# Fitting a minibinder to a Bacteroidota sigma factor domain protein

A helical surface that mixes aromatic rings with charged side chains poses an awkward chemical problem: a binder must cover the greasy parts without stranding the charges away from water. The target here, an RNA polymerase sigma factor 70 region 4 type 2 domain-containing protein from Bacteroidota, presented such a surface to an 84-residue minibinder. All structures and effects on binding below were computed rather than measured.

Target sequence: MTEDKNSNTERKIKELTYQISRYDDQTAYKALFFILFPSLQNFVFSILKSRVWAEEIASDLLMDVWMKRERLEEIENLKVYLFVSARHAALARLKQEHKMDLFSLDDVEVEFISDYTHPGQATEFSELEYTIAKTVKELPPACQLIYKLAKEDRLKYKEIAQILDLSVKTIDNQLAIAIKRIAESIRVHKKTFPSL

Starting binder: SEKERLIDQVFAEMPQFADIAKRMEKAGAPKETMRKMYGLFADFRARLMRAENNEQLRKLVEDIKAKNREYSPLLVPAEAAAGL

The two are predicted to dock like this:
Amino acid sequence: MTEDKNSNTERKIKELTYQISRYDDQTAYKALFFILFPSLQNFVFSILKSRVWAEEIASDLLMDVWMKRERLEEIENLKVYLFVSARHAALARLKQEHKMDLFSLDDVEVEFISDYTHPGQATEFSELEYTIAKTVKELPPACQLIYKLAKEDRLKYKEIAQILDLSVKTIDNQLAIAIKRIAESIRVHKKTFPSL
Amino acid sequence: SEKERLIDQVFAEMPQFADIAKRMEKAGAPKETMRKMYGLFADFRARLMRAENNEQLRKLVEDIKAKNREYSPLLVPAEAAAGL
């Protein structure tokens, strides 16, 4: 049985933050960078739809963590703080580019790390993952983003609400939609591969 | 491994460059100088994320070190002012 990776990751971020803040630990900063950069980049990309701008913003946020490291212990949850900051930076970029007028979560483009699945190498387990990924891609864009933040980025419902500036009730409703559609996809898959 | 050592060197040098830029901006360095330094940040960042081999990483490390040496002496006015 694999360990609970979400709990380990949150504890690791707190440990790295302490080392960075108290000891200017560049090895700890490197580790933190590689833990958080992919998540932040993908989140910014979902808003800006530009890989270059997403890379720039995610990297700048993490450099700012280093530059202001003496104050990191004042931040209760660095991951949530960085996601909130990422949203603000992305919206500021849309304003700078004169694209802010009607930004909506219905306009996001969500990309999952698992999108690199290769159908030609499918086993029964791989086929289930592919079916789930396809089902998620058919969700409304806002629902996809909320699901990604909960599943891949391991954020709690309250944290997602804070990051997206939405009510917890909205987050709960959107995740219920995603879970229901995924559960139906699993039931259909089990009829095809009953030996699960 | 050689790649891991080179990445360690990038993370030894690139945060130092960030600290130099922060201190120069606080000390009132000219806007043109700061724009050039932030352009160098963007270049170093892109090269790190897109490096395909150890030669590119070695070149990146050496380029960051060179810029640290070039800009580090310019911090003297900020340190002197802080000591006053």

Each candidate was made by mutating the parent sequence, meaning the best binder design up to that point, and was compared with it.

## p.Phe41Leu

Phe41, on the binder's second helix, rested against target Met63. Replacing it with leucine seemed to diminish predicted affinity sharply. No reliable pose emerged, so contacts could not explain the loss, though leucine may have been too small to stand in for the ring.

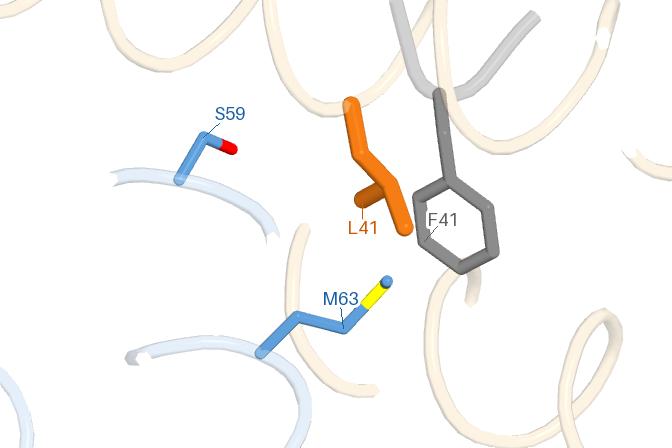
The p.Phe41Leu site, with the old side chain in gray, the new one in orange, and target Ser59 and Met63 in blue. These views use one predicted model apiece and draw its polar contacts as dashes; the description keeps to bonds found in a majority of the models.

## p.Met49His

Further along that helix, Met49 lay against target Phe37 and Glu55. With histidine there, the binder ended up binding worse in the model. Its placement was uncertain, but a polar ring plausibly suited this spot less than a greasy chain did.

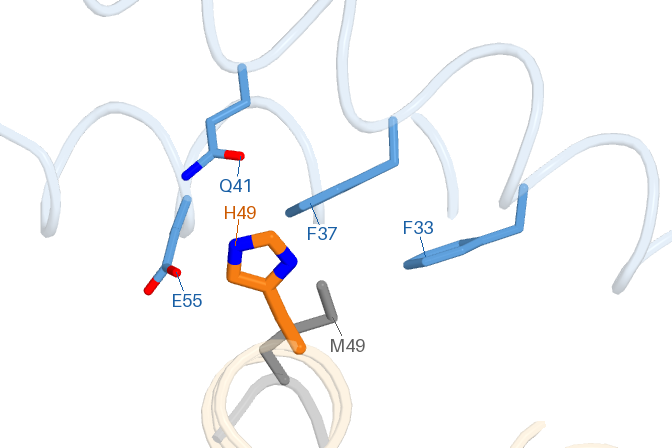
The p.Met49His mutation with target Phe33, Phe37, Gln41 and Glu55.

## p.Lys22Phe

Lys22, on the binder's first helix, touched target Met67, hydrogen-bonded to its backbone and formed a salt bridge with Glu70. Per the model, binding after p.Lys22Phe moved neither up nor down appreciably. The ring kept only the packing against Met67, which perhaps offset the lost polar bonds.

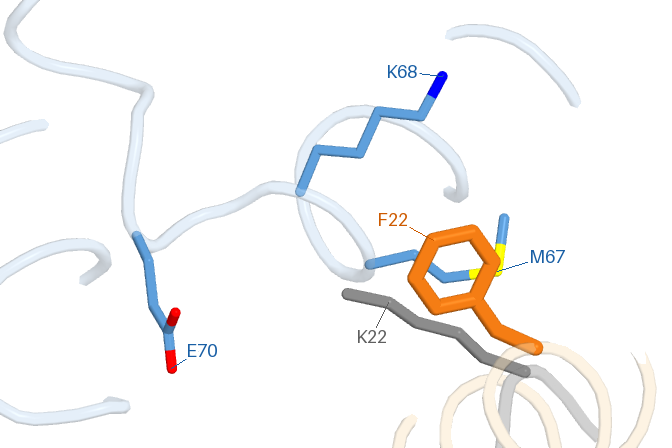
The p.Lys22Phe mutation with target Met67, Lys68 and Glu70.

## p.Pro15Leu and p.Met49Leu

Binder Pro15, in the first helix, contacted target Tyr29 and Trp66, while binder Met49 met target Phe37 and Glu55. The sequence containing leucine at both positions was predicted to bind far more tightly and became the parent sequence.

Leu15 reached target Gln26 and Met63 as well as both rings, and Leu49 added target Phe33, although binder Ile7 lost touch with target Lys30. Fuller hydrophobic packing probably helped, and removing proline may have steadied the helix. Neither mutation was tested alone.

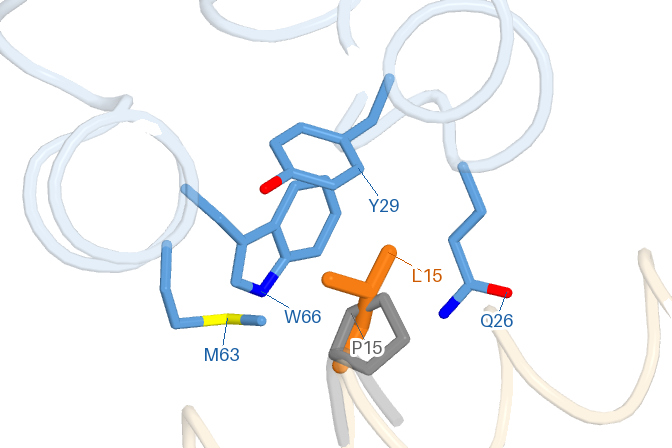
The p.Pro15Leu mutation with target Gln26, Tyr29, Met63 and Trp66.

## p.Asp19Glu

Asp19, in the binder's first helix, hydrogen-bonded to target Trp66 and paired with Arg69. Put simply, p.Asp19Glu made the modelled binder stick less tightly.

Glutamate retained the salt bridge but lost the hydrogen bond. Binder Lys22 also parted from target Glu70, while binder Ile7 regained target Lys30. The extra methylene apparently upset a polar network that depended on length as well as charge.

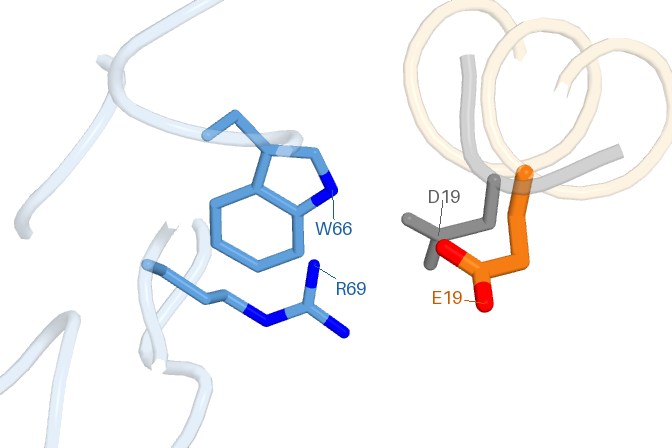
The p.Asp19Glu mutation with target Trp66 and Arg69.

## p.Arg45Val

Arg45, in the binder's second helix, touched and hydrogen-bonded to target Ser59 and formed a salt bridge with Asp60. Valine seemed to enhance predicted affinity, and this candidate became the parent sequence.

Val45 gave up the polar bonds and nestled against target Phe33, Phe37 and Ser59. Binder Leu15 gained a backbone hydrogen bond to target Trp66, and binder Ala21 and Tyr38 picked up target Met67 and Asp60, respectively, while binder Leu49 left target Glu55. Covering two aromatic rings was probably worth more than the salt bridge.

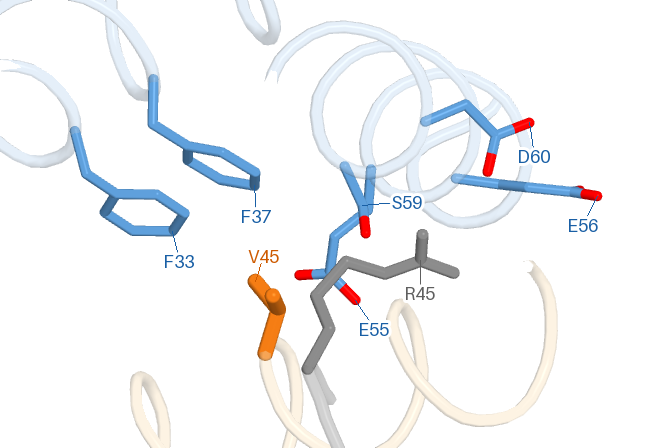
The p.Arg45Val mutation with target Phe33, Phe37, Ser59, Asp60 and their neighbors.

## p.Phe17Tyr and p.Phe41Trp

Binder Phe17 only grazed target Met63, whereas binder Phe41 sat against it. With both side chains enlarged, the binder ended up binding about as well as before in the model. Tyr17 now pressed on Met63, and Trp41 added target Tyr29 and Ser59, hydrogen-bonding to the latter's backbone. There was apparently room for a larger aromatic, but no net reward.

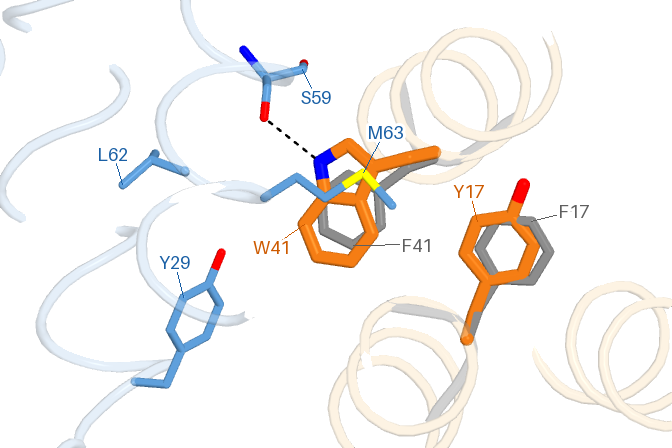
The p.Phe41Trp and p.Phe17Tyr mutations with target Tyr29, Ser59, Leu62 and Met63.

## p.Ala12Lys and p.Leu15Ile

Binder Ala12 brushed target Gln26, and binder Leu15 lay against target Gln26, Tyr29 and Trp66. Per the model, binding after both mutations stayed roughly level with the parent sequence.

Lys12 remained peripheral. Ile15 kept all three partners but lost the backbone hydrogen bond. New packing may have compensated: binder Phe17 met target Met63, and binder Ala18 and Asp19 met target Trp66.

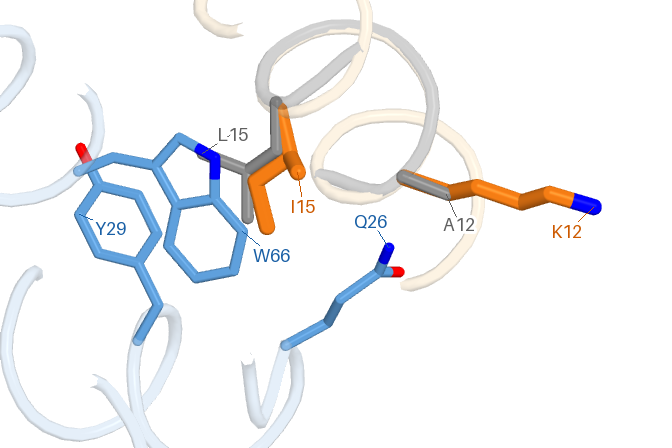
The p.Leu15Ile and p.Ala12Lys mutations with target Gln26, Tyr29 and Trp66.

## p.Glu25Val and p.Tyr38Arg

Binder Glu25 skimmed target Met67, while Tyr38, on the binder's second helix, spanned target Asp60, Met63, Asp64 and Met67, hydrogen-bonding to Asp64. The sequence containing both mutations bound with essentially unchanged predicted tightness. Val25 stayed marginal. Arg38 exchanged most of the ring's packing for salt bridges to both aspartates, seemingly an even trade.

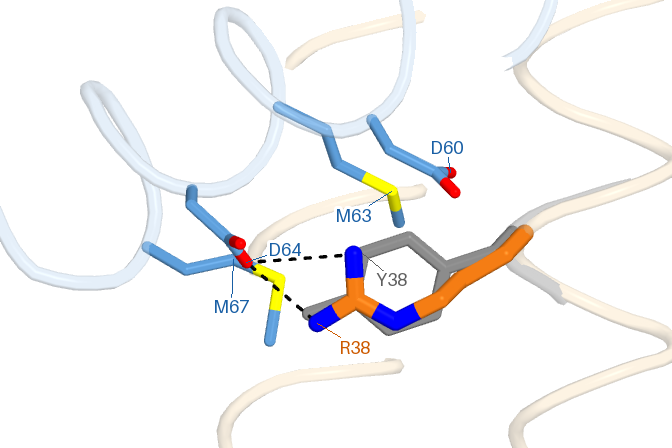
The p.Tyr38Arg mutation with target Asp60, Met63, Asp64 and Met67.

## p.Ala18Ile and p.Glu25Ile

On the binder's first helix, Ala18 touched target Met63 and Glu25 hardly reached target Met67. Put simply, two isoleucines left the modelled binder sticking much as before. Ile18 added target Trp66 and Met67, and Ile25 also settled on Met67, but binder Ala21 lost that contact. The added bulk may have largely redistributed the packing.

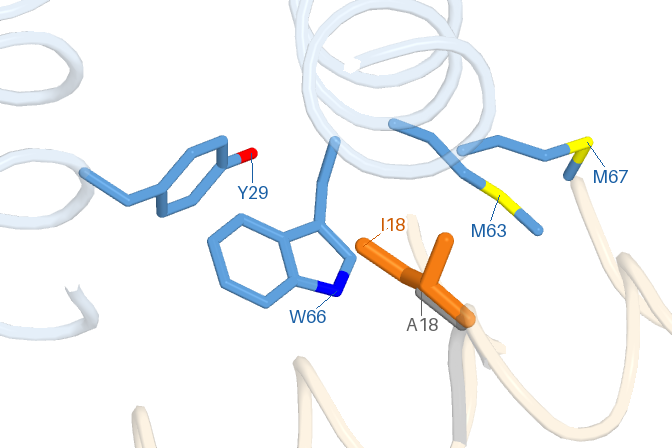
The p.Ala18Ile mutation with target Tyr29, Met63, Trp66 and Met67.

## p.Phe17Tyr and p.Ala42Gly

Both binder residues sat at the fringe, Phe17 near target Met63 and Ala42 near target Glu56 and Ser59. The mutations seemed to leave predicted affinity intact. Tyr17 leaned on Met63 and Gly42 only grazed Ser59, changes probably too peripheral to matter.

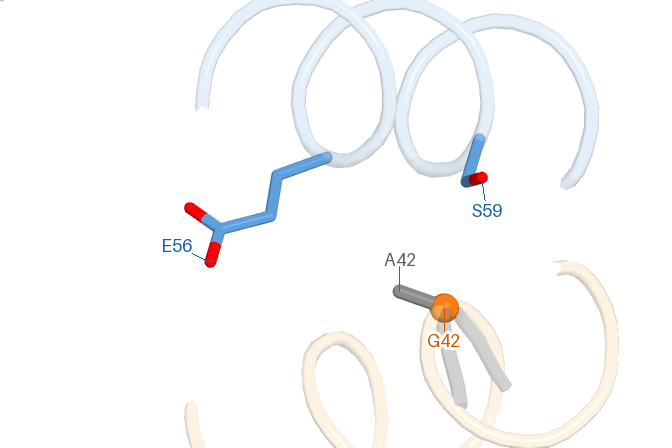
The p.Ala42Gly mutation with target Glu56 and Ser59.

## p.Leu15Met and p.Tyr38Ile

Binder Leu15 adjoined target Gln26, Tyr29 and Trp66, and binder Tyr38 covered target Asp60, Met63, Asp64 and Met67. As for this pair of mutations, the binder ended up with about the same computed affinity.

Met15 reproduced leucine's contacts, Ile38 kept only Asp60, and binder Phe17 gained target Met63. Tyrosine's broad footprint thus looked dispensable, at least in this combination.

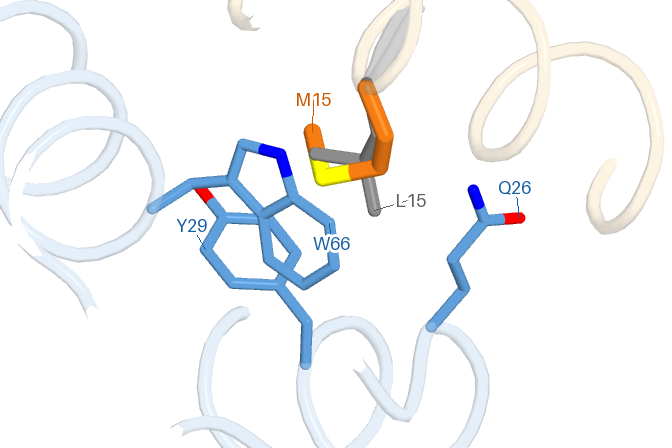
The p.Leu15Met mutation with target Gln26, Tyr29 and Trp66.

## p.Val45Ile and p.Leu49Met

Binder Val45 contacted target Phe33, Phe37 and Ser59, sharing Phe37 with binder Leu49. Per the model, binding after these mutations held about steady. Ile45 kept valine's partners, and Met49 extended to target Phe33 and Phe34.

The patch apparently accepted several nonpolar shapes. Methionine's harmless return also hinted, without proving it, that position 15 drove the earlier gain from two leucines.

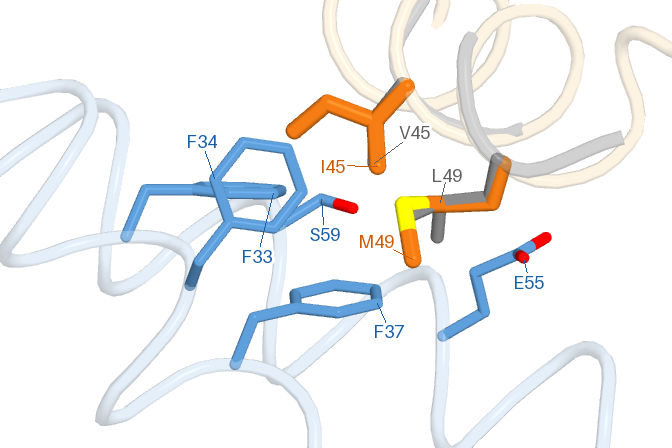
The p.Val45Ile and p.Leu49Met mutations with target Phe33, Phe34, Phe37, Glu55 and Ser59.

## p.Leu15Met and p.Arg50Asp

Binder Leu15 sat among target Gln26, Tyr29 and Trp66, while Arg50, on the binder's second helix, paired with target Glu55. The sequence containing both mutations was predicted to bind about as tightly as the parent sequence. Met15 again preserved the contacts, and Asp50 found no lasting partner, suggesting that the salt bridge contributed little.

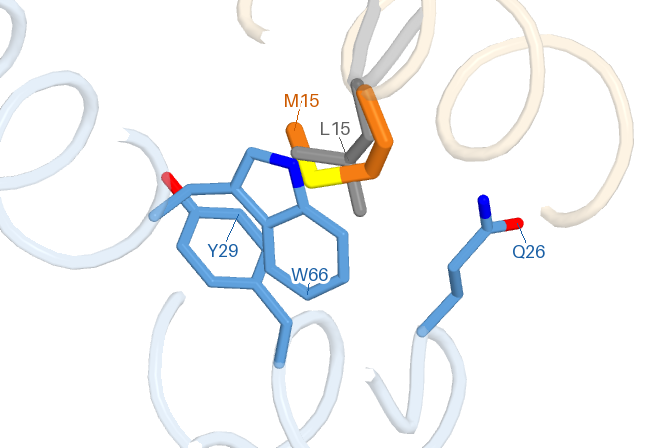
The p.Leu15Met mutation beside target Gln26, Tyr29 and Trp66.

## p.Phe11Tyr and p.Phe41Ala

Phe11, on the binder's first helix, lay among target Tyr29, Lys30, Phe33 and Phe34, and binder Phe41 met target Met63. Put simply, these mutations made the modelled binder stick far less tightly.

It could not be placed reliably, leaving no contacts to interpret. The drop echoed the earlier loss of the ring at position 41, though the new hydroxyl on Tyr11 may also have hurt.

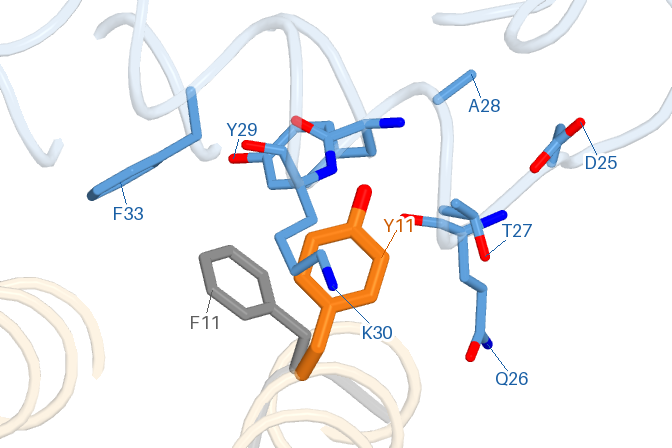
The p.Phe11Tyr mutation, laid onto the parent sequence's pose, with target Gln26, Tyr29, Lys30, Phe33 and their neighbors.

## p.Leu15Ile and p.Arg50Ala

Binder Leu15 lay next to target Gln26, Tyr29 and Trp66, and binder Arg50 partnered target Glu55. Isoleucine and alanine seemed to leave predicted affinity about where it was. Ile15 kept the packing without the backbone hydrogen bond, and Ala50 made no stable contact, so neither polar bond appeared essential.

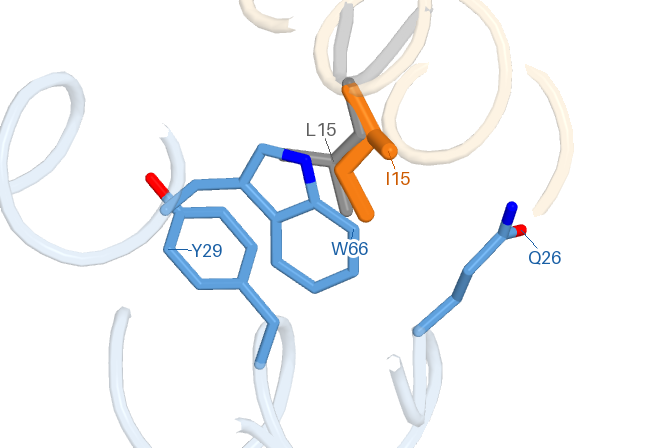
The p.Leu15Ile mutation with target Gln26, Tyr29 and Trp66.

## What this target wants from a binder

The best design overall combined p.Pro15Leu, p.Met49Leu and p.Arg45Val. It was predicted to bind far more tightly than the starting binder, with a confidently modelled interface.

Final binder: SEKERLIDQVFAEMLQFADIAKRMEKAGAPKETMRKMYGLFADFVARLLRAENNEQLRKLVEDIKAKNREYSPLLVPAEAAAGL

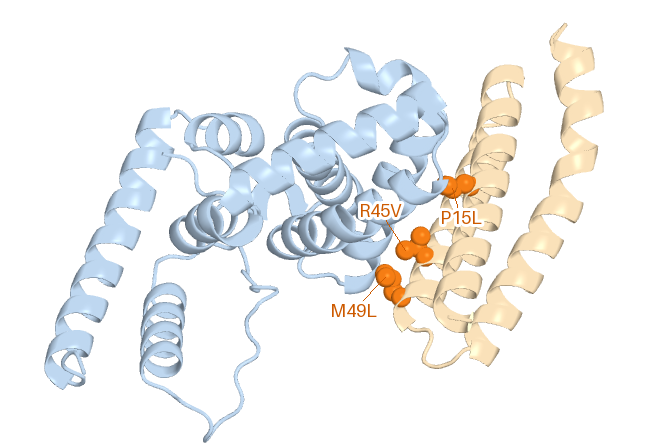
The final complex, with the target in pale blue, the binder in pale orange and the side chains that differ from the start as orange spheres.

The predictions favored nonpolar cover for the target's aromatic rings: leucine, isoleucine or methionine at binder position 15 against target Tyr29 and Trp66, valine or isoleucine at 45 against target Phe33 and Phe37, and leucine or methionine at 49 against target Phe37. They also favored an aromatic at binder position 41, over target Met63, and a short aspartate at 19, linking target Trp66 and Arg69. Binder Phe11 looked worth keeping for its broad packing, although it was never changed alone.

Binder positions 12, 17, 18, 22, 25, 38, 42 and 50 tolerated the replacements tried, mostly in pairs. The choices to avoid, according to the model, were removing the ring at 41, histidine at 49, glutamate at 19, arginine at 45 and, probably, proline at 15.